Biochemist: How does a small protein grip a site that combines greasy helical surfaces, an exposed strand edge and scattered charges? The target is a Methanocella protein described as a distant relative of homeotic protein bithoraxoid, possibly just one domain of it.

Its sequence is: MAGAIEKLDKVLNDLRGSGDIKALAIVSRDGLLITSNMPGDVHAETFAIMAATMLGAAETATLEMNQGVPDRLIVETDESKLVIMGAGERAMLVLIAGSRAGLGSIIVEMDNAIAKIRDILSENKK

The starting minibinder is: MRVIVEFDGDFSEEVRRAIRLLAEAAAVFARRFGAKSANIRFEFRDERGRLRVVRLRVEIEEAEQ

The predicted pose of the binder on its target:
């Protein structure tokens, strides 16, 4: 278990270094913060709850439409971009980037990170 | 804070409720970065594997100071 958190931290550090990324978090589907990589002392737990609420609501919407769960949820403002992607059935990856960041490259990097996150979390099944 | 939600589509009440919850959470998140509006989308694949997108826009009205 302790080794899993270290591995997840490394995934976030590597991802953080790949671009204009302001913040990263791995969050359980019920809104508990698993780990984060954020500048300064931010309200990571509140961030986690909000991310889970957003993705869960999107999933509820697609289920009520008789469709599959979302691949991704994207929120764009003139100040920042927020991308949330599921990381297996138990977690999600949450990324905040600057407004000028390229979404295409960010999504590719997030997909790579998600594959690693899924492997790490699968290795530590209880 | 008041959240004005715009989205296209003829959705069931259950879907509309889920979209409203999404919009409200996204608005709170966007407000932390000083934004007055946000464009939100979620992407999924239909049963034929085609990309489908639901889009919504939120506008944030701040309470009187």

Structural biologist: All structures and binding outcomes here are computed predictions, not measurements. The binder's first helix lays nonpolar side chains against target residues such as F47, M54 and A57. Its second strand pairs with the target's strand from D71 to E76 through backbone hydrogen bonds.

Biochemist: What happens with the binder replacements F11M/L22F/A25V/E43K?

Structural biologist: Computed binding goes down sharply. Binder E43 originally forms a salt bridge with target R72, which lysine would probably repel. The other replacements reshape nonpolar contacts, including binder L22's with target M54 and L73. No reliable bound structure emerges, so the cause stays uncertain.

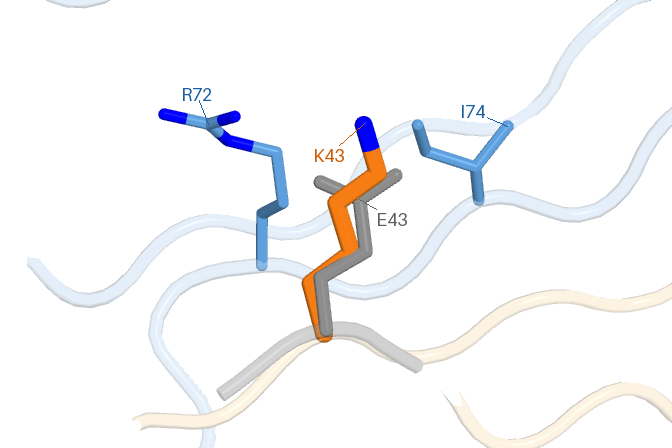
Binder E43K beside target R72 and I74, with the old side chain gray, the new one orange and target residues blue. These views use one predicted model apiece and draw its polar contacts as dashes; the discussion ignores those that don't recur across predictions.

Biochemist: How about L21F/L22M/A35G?

Structural biologist: It comes out far behind in the prediction. In the binder's helix, M22 extends its reach to target A57 and A58, but F21 loses A57 and only grazes T53. Glycine in the binder's loop also gives up target T77. The lost packing may outweigh the gain.

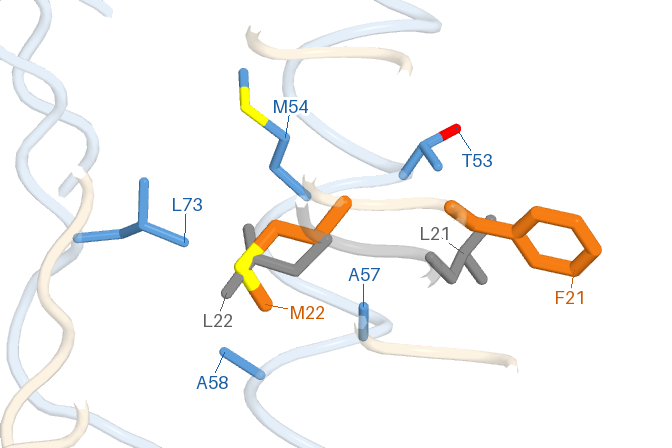
Binder L22M and L21F with target T53, M54, A57, A58 and L73.

Biochemist: And L21M/A26Y/V28L/F44L?

Structural biologist: That mutant is much less likely to bind, by the model, and its placement is unreliable. Tyrosine may be too bulky where binder A26 meets target V75, while leucine removes the ring that binder F44 rests against target T62, M65 and Q67.

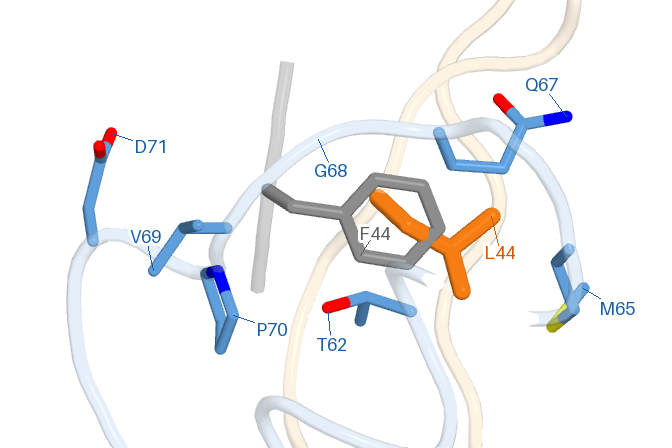
Binder F44L near target T62, M65, Q67 and P70.

Biochemist: What does L21I/S37G/A38V/F42M do?

Structural biologist: Predicted affinity falls steeply. Binder V38 gains packing against target V75 and T77, but I21 loses target T53 and M42 loses target A61. The salt bridge from binder R41 to target E76 disappears too. Glycine, a poor strand former, might also loosen the pairing strand.

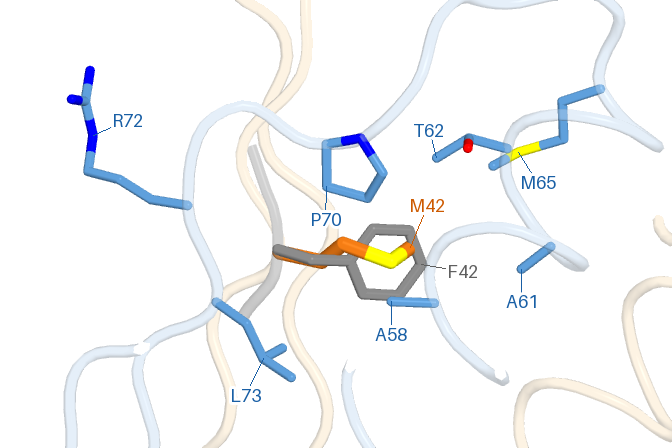
Binder F42M among target A58, A61, T62, P70 and L73.

Biochemist: What about R32K/A38K/F42S/V54Y?

Structural biologist: It is predicted to diminish binding greatly, and yields no trustworthy complex. Of these binder positions, only F42 starts with substantial contact, nestling among target A58, A61, T62, P70 and L73. Small, polar serine would plausibly leave that largely nonpolar hollow unfilled.

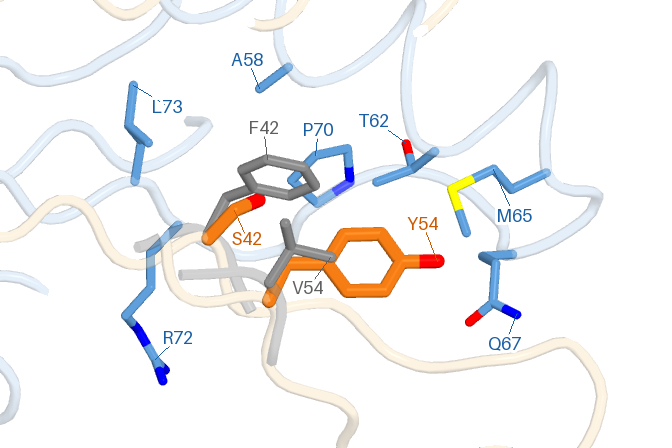
Binder F42S and V54Y with target A58, M65, P70 and L73.

Biochemist: How does E14K/R32H/F44E fare?

Structural biologist: It falls far behind in the prediction. Binder K14 turns a like-charge encounter with target E64 into a salt bridge, and H32 meets target F47. However, E44 loses the ring's contact with target M65, and binder R45 loses its bridge to target D71. Placing a carboxylate where an aromatic ring sat may be costly.

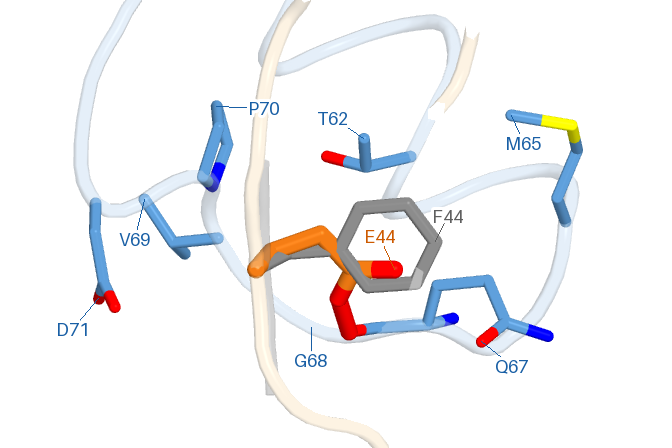
Binder F44E beside target T62, M65, Q67, P70 and D71.

Biochemist: And F33L/F42Y/E43T?

Structural biologist: Computed binding goes down a long way. Binder L33 no longer reaches target I96, and Y42 loses target A61 and T62. Binder T43 keeps the backbone hydrogen bonds but, being neutral, cannot form the salt bridge with target R72. Strand pairing alone seems insufficient.

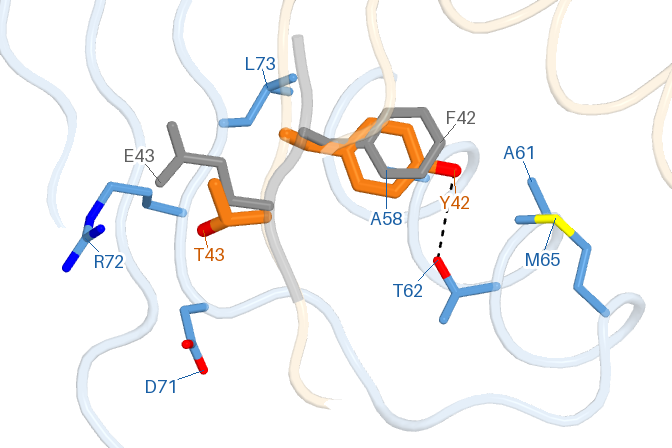
Binder F42Y and E43T with target A58, D71, R72 and L73.

Biochemist: What follows from F29M/A30G/D46G?

Structural biologist: A large fall in predicted affinity. Binder M29 keeps target F47 and L82 and trades I96 for M50 and M54, so the contacts offer no clear explanation. The glycines may destabilize the binder's helix and strand, or flexible methionine may fit less snugly than a ring.

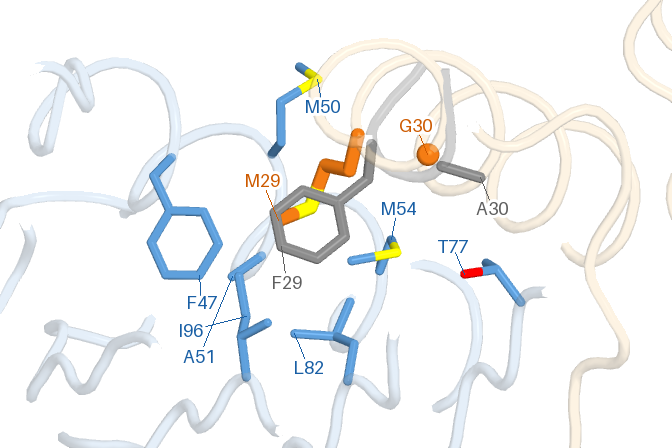
Binder F29M and A30G near target F47, M50, M54, L82 and I96.

Biochemist: What about A35G/S37M/F42V?

Structural biologist: By the model, it is far less likely to bind. Binder V42 retains target A58 and P70 but loses A61, T62 and L73. Binder G35 lets go of target T77, and M37 only skims the surface. Thinner packing at both sites may contribute.

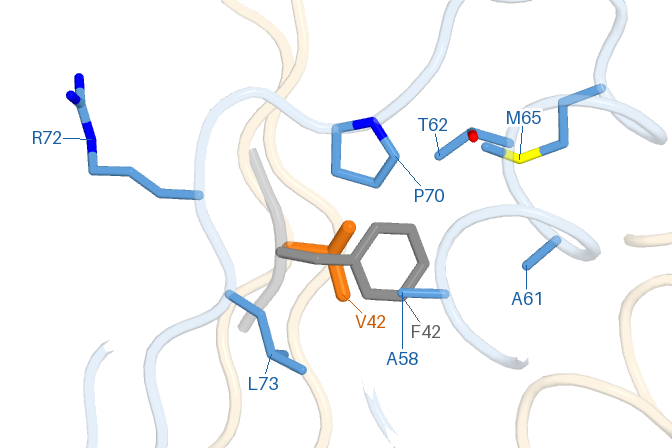
Binder F42V among target A58, A61, T62, P70 and L73.

Biochemist: And E14A/L22I/R41A/F44Y?

Structural biologist: It comes out about level in the prediction, so the starting sequence remains the best design so far. Binder I22 adds target A57 and A58, Y44 adds target P70, and A14 removes a negative charge near target E64. Meanwhile the salt bridges to target E76 and D71 vanish. Gains and losses may cancel.

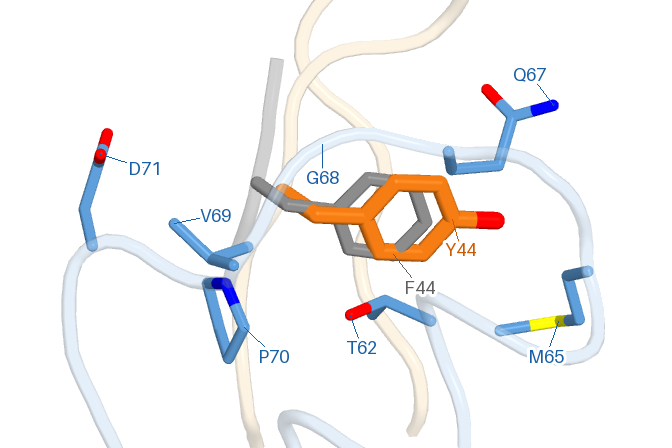
Binder F44Y beside target T62, M65, Q67 and P70.

Biochemist: How does A26Q/E43D/F44M compare?

Structural biologist: Predicted affinity falls heavily, with no dependable bound arrangement to inspect. Glutamine brings a larger, polar group toward target V75, aspartate shortens the reach to target R72, and methionine removes the ring beside target M65. Any of these could matter.

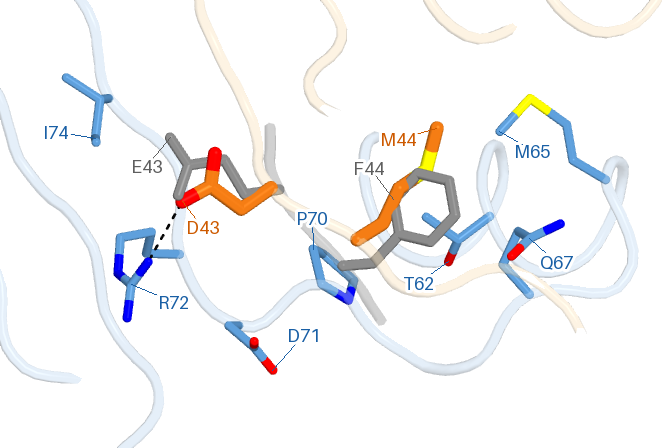
Binder F44M and E43D with target T62, M65, Q67 and R72.

Biochemist: What does A18G/F29L/A30K give?

Structural biologist: Computed binding goes down markedly, and the model cannot place the binder with confidence. Glycine removes the methyl group facing target T60 and A61 and may weaken the helix. Leucine may fail to span target F47, L82 and I96 as binder F29 does.

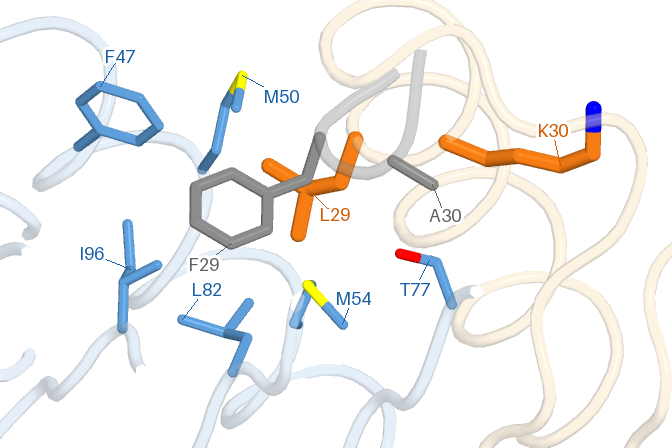
Binder F29L and A30K near target F47, T77, L82 and I96.

Biochemist: And L22F/R41F/F44W/D46E?

Structural biologist: This mutant trails far behind in the prediction and has no convincing docked structure. Bulkier side chains at binder positions 22 and 44 might crowd target M54 and M65, and phenylalanine cannot preserve binder R41's salt bridge with target E76.

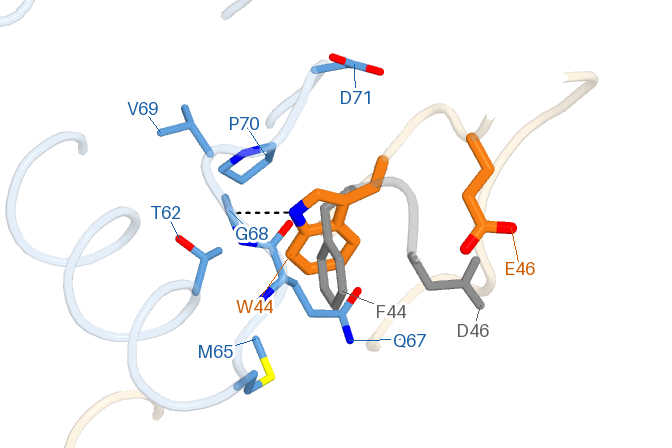
Binder F44W and D46E with target T62, M65 and Q67.

Biochemist: How about E14Q/L22Q/F42Y?

Structural biologist: It is predicted to diminish binding severely. Binder Q22 hydrogen-bonds to the backbone of target M54 but loses L73, while binder Y42 keeps only target A58 and L73. The new bond may not repay the cost of stripping water from polar groups in such nonpolar surroundings.

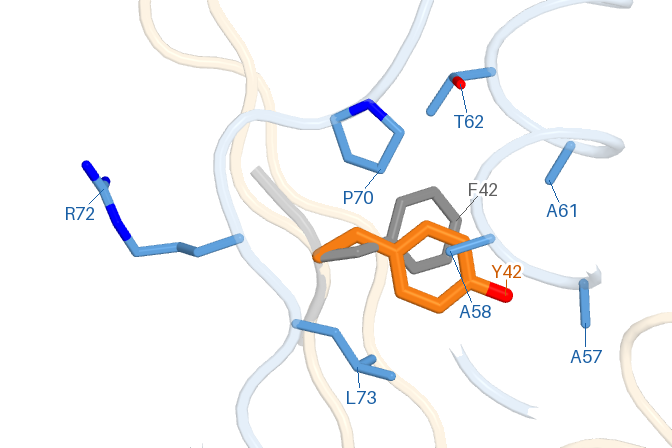
Binder F42Y among target A58, A61, T62, P70 and L73.

Biochemist: What happens with I19M/L21W/A35R/D46Q?

Structural biologist: Predicted affinity falls sharply, and the contacts do not explain why. Binder R35 gains salt bridges with target D78 and E79, W21 retains target T53 and A57, and Q46 settles against target Q67. Added contacts need not mean better predicted binding.

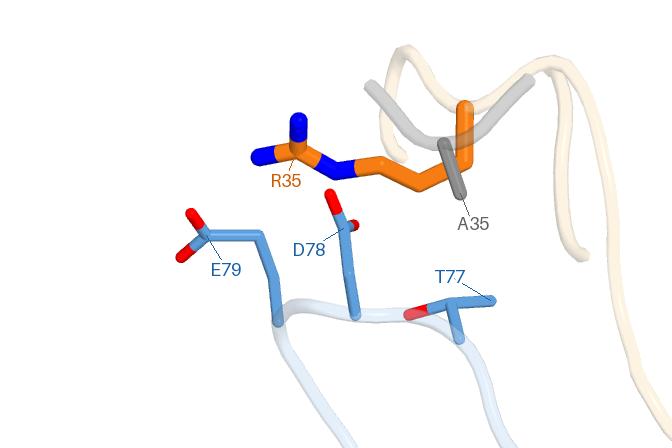
Binder A35R beside target T77, D78 and E79.

Biochemist: And V28L/F33Y/F42W/E43Q?

Structural biologist: It comes out behind in the prediction. Binder W42 hydrogen-bonds to target T62 and trades P70 for M65, while binder Y33 adds target F47. Those gains may be offset because L28 nearly loses target M50, and Q43 exchanges the salt bridge to target R72 for a hydrogen bond.

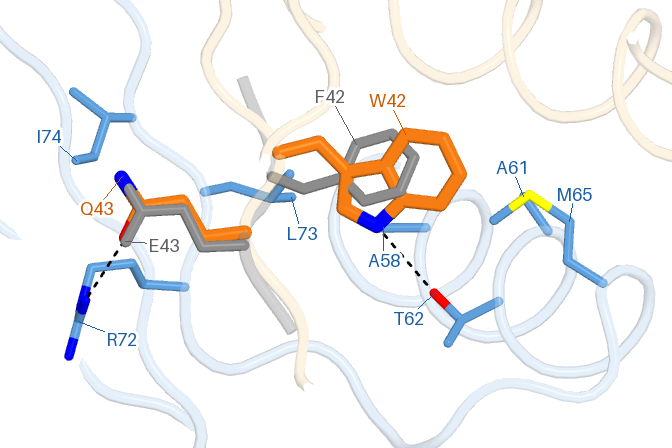
Binder F42W and E43Q with target T62, M65, R72 and L73.

Biochemist: What about L22I/A25V/F29Y/F44Y?

Structural biologist: Computed binding goes up, making this the best design so far, and all four replacements carry forward. Binder I22 adds target A57 and A58 while keeping M54 and L73. Binder V25 reaches beyond target T53 to M50 and M54. Binder Y29 keeps target F47 and L82, trades I96 for V75, and hydrogen-bonds to target S80. Binder Y44 preserves the old ring's contacts.

The branched side chains plausibly fill space along the target's helix, while Y29's hydroxyl finds a polar partner beside a nonpolar patch. No replacement earns sole credit: L22I and F44Y also appear in the mutant that comes out level, and A25V in one far behind.

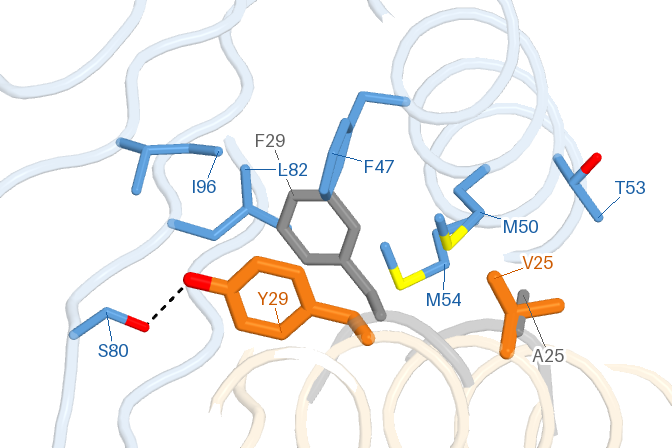
Binder F29Y and A25V with target F47, M50, T53, M54, S80 and L82.

Biochemist: On that background, what does I40V/F42V/E47A do?

Structural biologist: Predicted affinity is essentially unchanged, and these replacements are not kept. Binder V40 still meets target L73 and V75, and A47 retains a backbone hydrogen bond to target Q67. Binder V42 holds target A58 and L73, exchanging A61 and T62 for P70. A ring there seems dispensable in this setting.

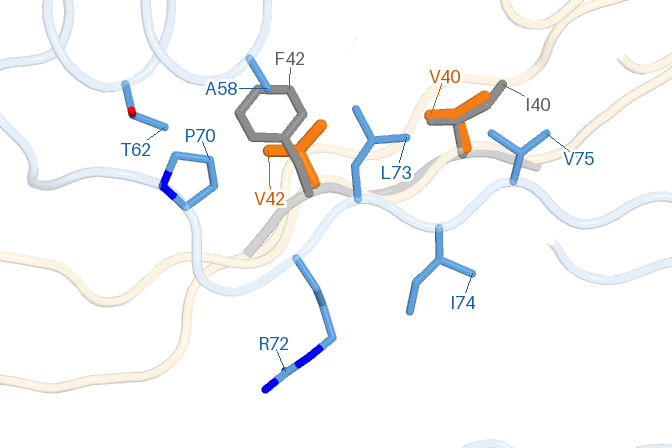
Binder F42V and I40V near target A58, P70, L73 and V75.

Biochemist: And A18Q/R20Y/F42V?

Structural biologist: It is predicted to boost binding over the best design so far, and all three replacements are kept. Binder Q18 touches target A57, T60 and A61, just as alanine does, and Y20 makes no lasting target contact. Binder V42 again meets target A58, P70 and L73. Elsewhere, binder V28 regains target M50, while R41 loses its packing against target I74. These shifts do not clearly explain the gain.

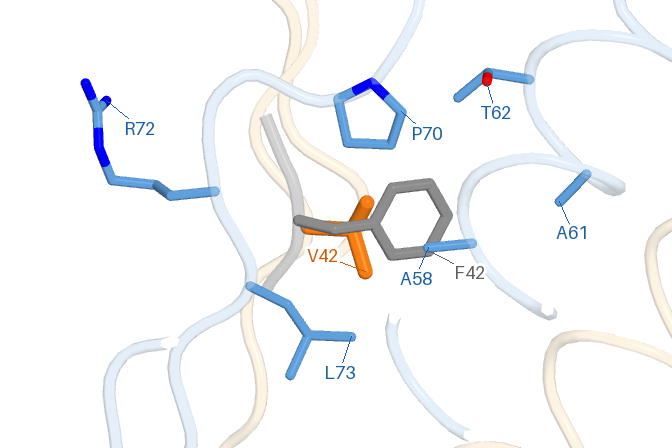
Binder F42V with target A58, A61, T62, P70 and L73.

Biochemist: Which design is best overall?

Structural biologist: The one carrying A18Q/R20Y/L22I/A25V/F29Y/F42V/F44Y. It comes out ahead of the start in the prediction, with a confidently modelled interface.

Its sequence is: MRVIVEFDGDFSEEVRRQIYLIAEVAAVYARRFGAKSANIRVEYRDERGRLRVVRLRVEIEEAEQ

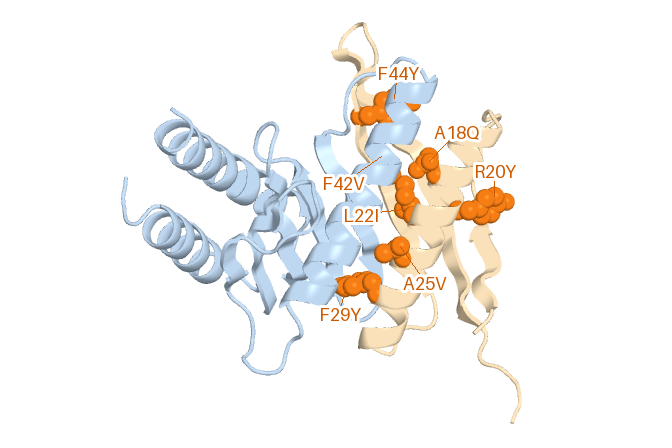
The whole final complex, with the target pale blue, the binder pale orange and side chains that differ from the start as orange spheres.

Biochemist: So what does this target want from a binder?

Structural biologist: The predictions favor a nonpolar helix face beside a paired strand. On the binder's helix, they favor branched aliphatic side chains at 22 and 25 around target M54, and an aromatic at 29, where tyrosine can also reach target S80. Binder L21, a small A26 and F33 complete that face, and position 18 accommodates glutamine.

On the strand, they favor keeping the backbone pairing through binder N39, R41 and E43, with R41, E43 and R45 complementing the charges of target E76, R72 and D71, respectively. Binder position 42 suits phenylalanine or, depending on the accompanying replacements, valine. Position 44 suits phenylalanine or tyrosine against target T62, M65 and Q67.

The predictions disfavor mutants that introduce glycine, replace binder L21 or E43, enlarge A26, put serine or tyrosine at 42, or remove the ring at 29 or 44. Because every mutant combines replacements, these are inferred preferences, and each depends on the surrounding sequence.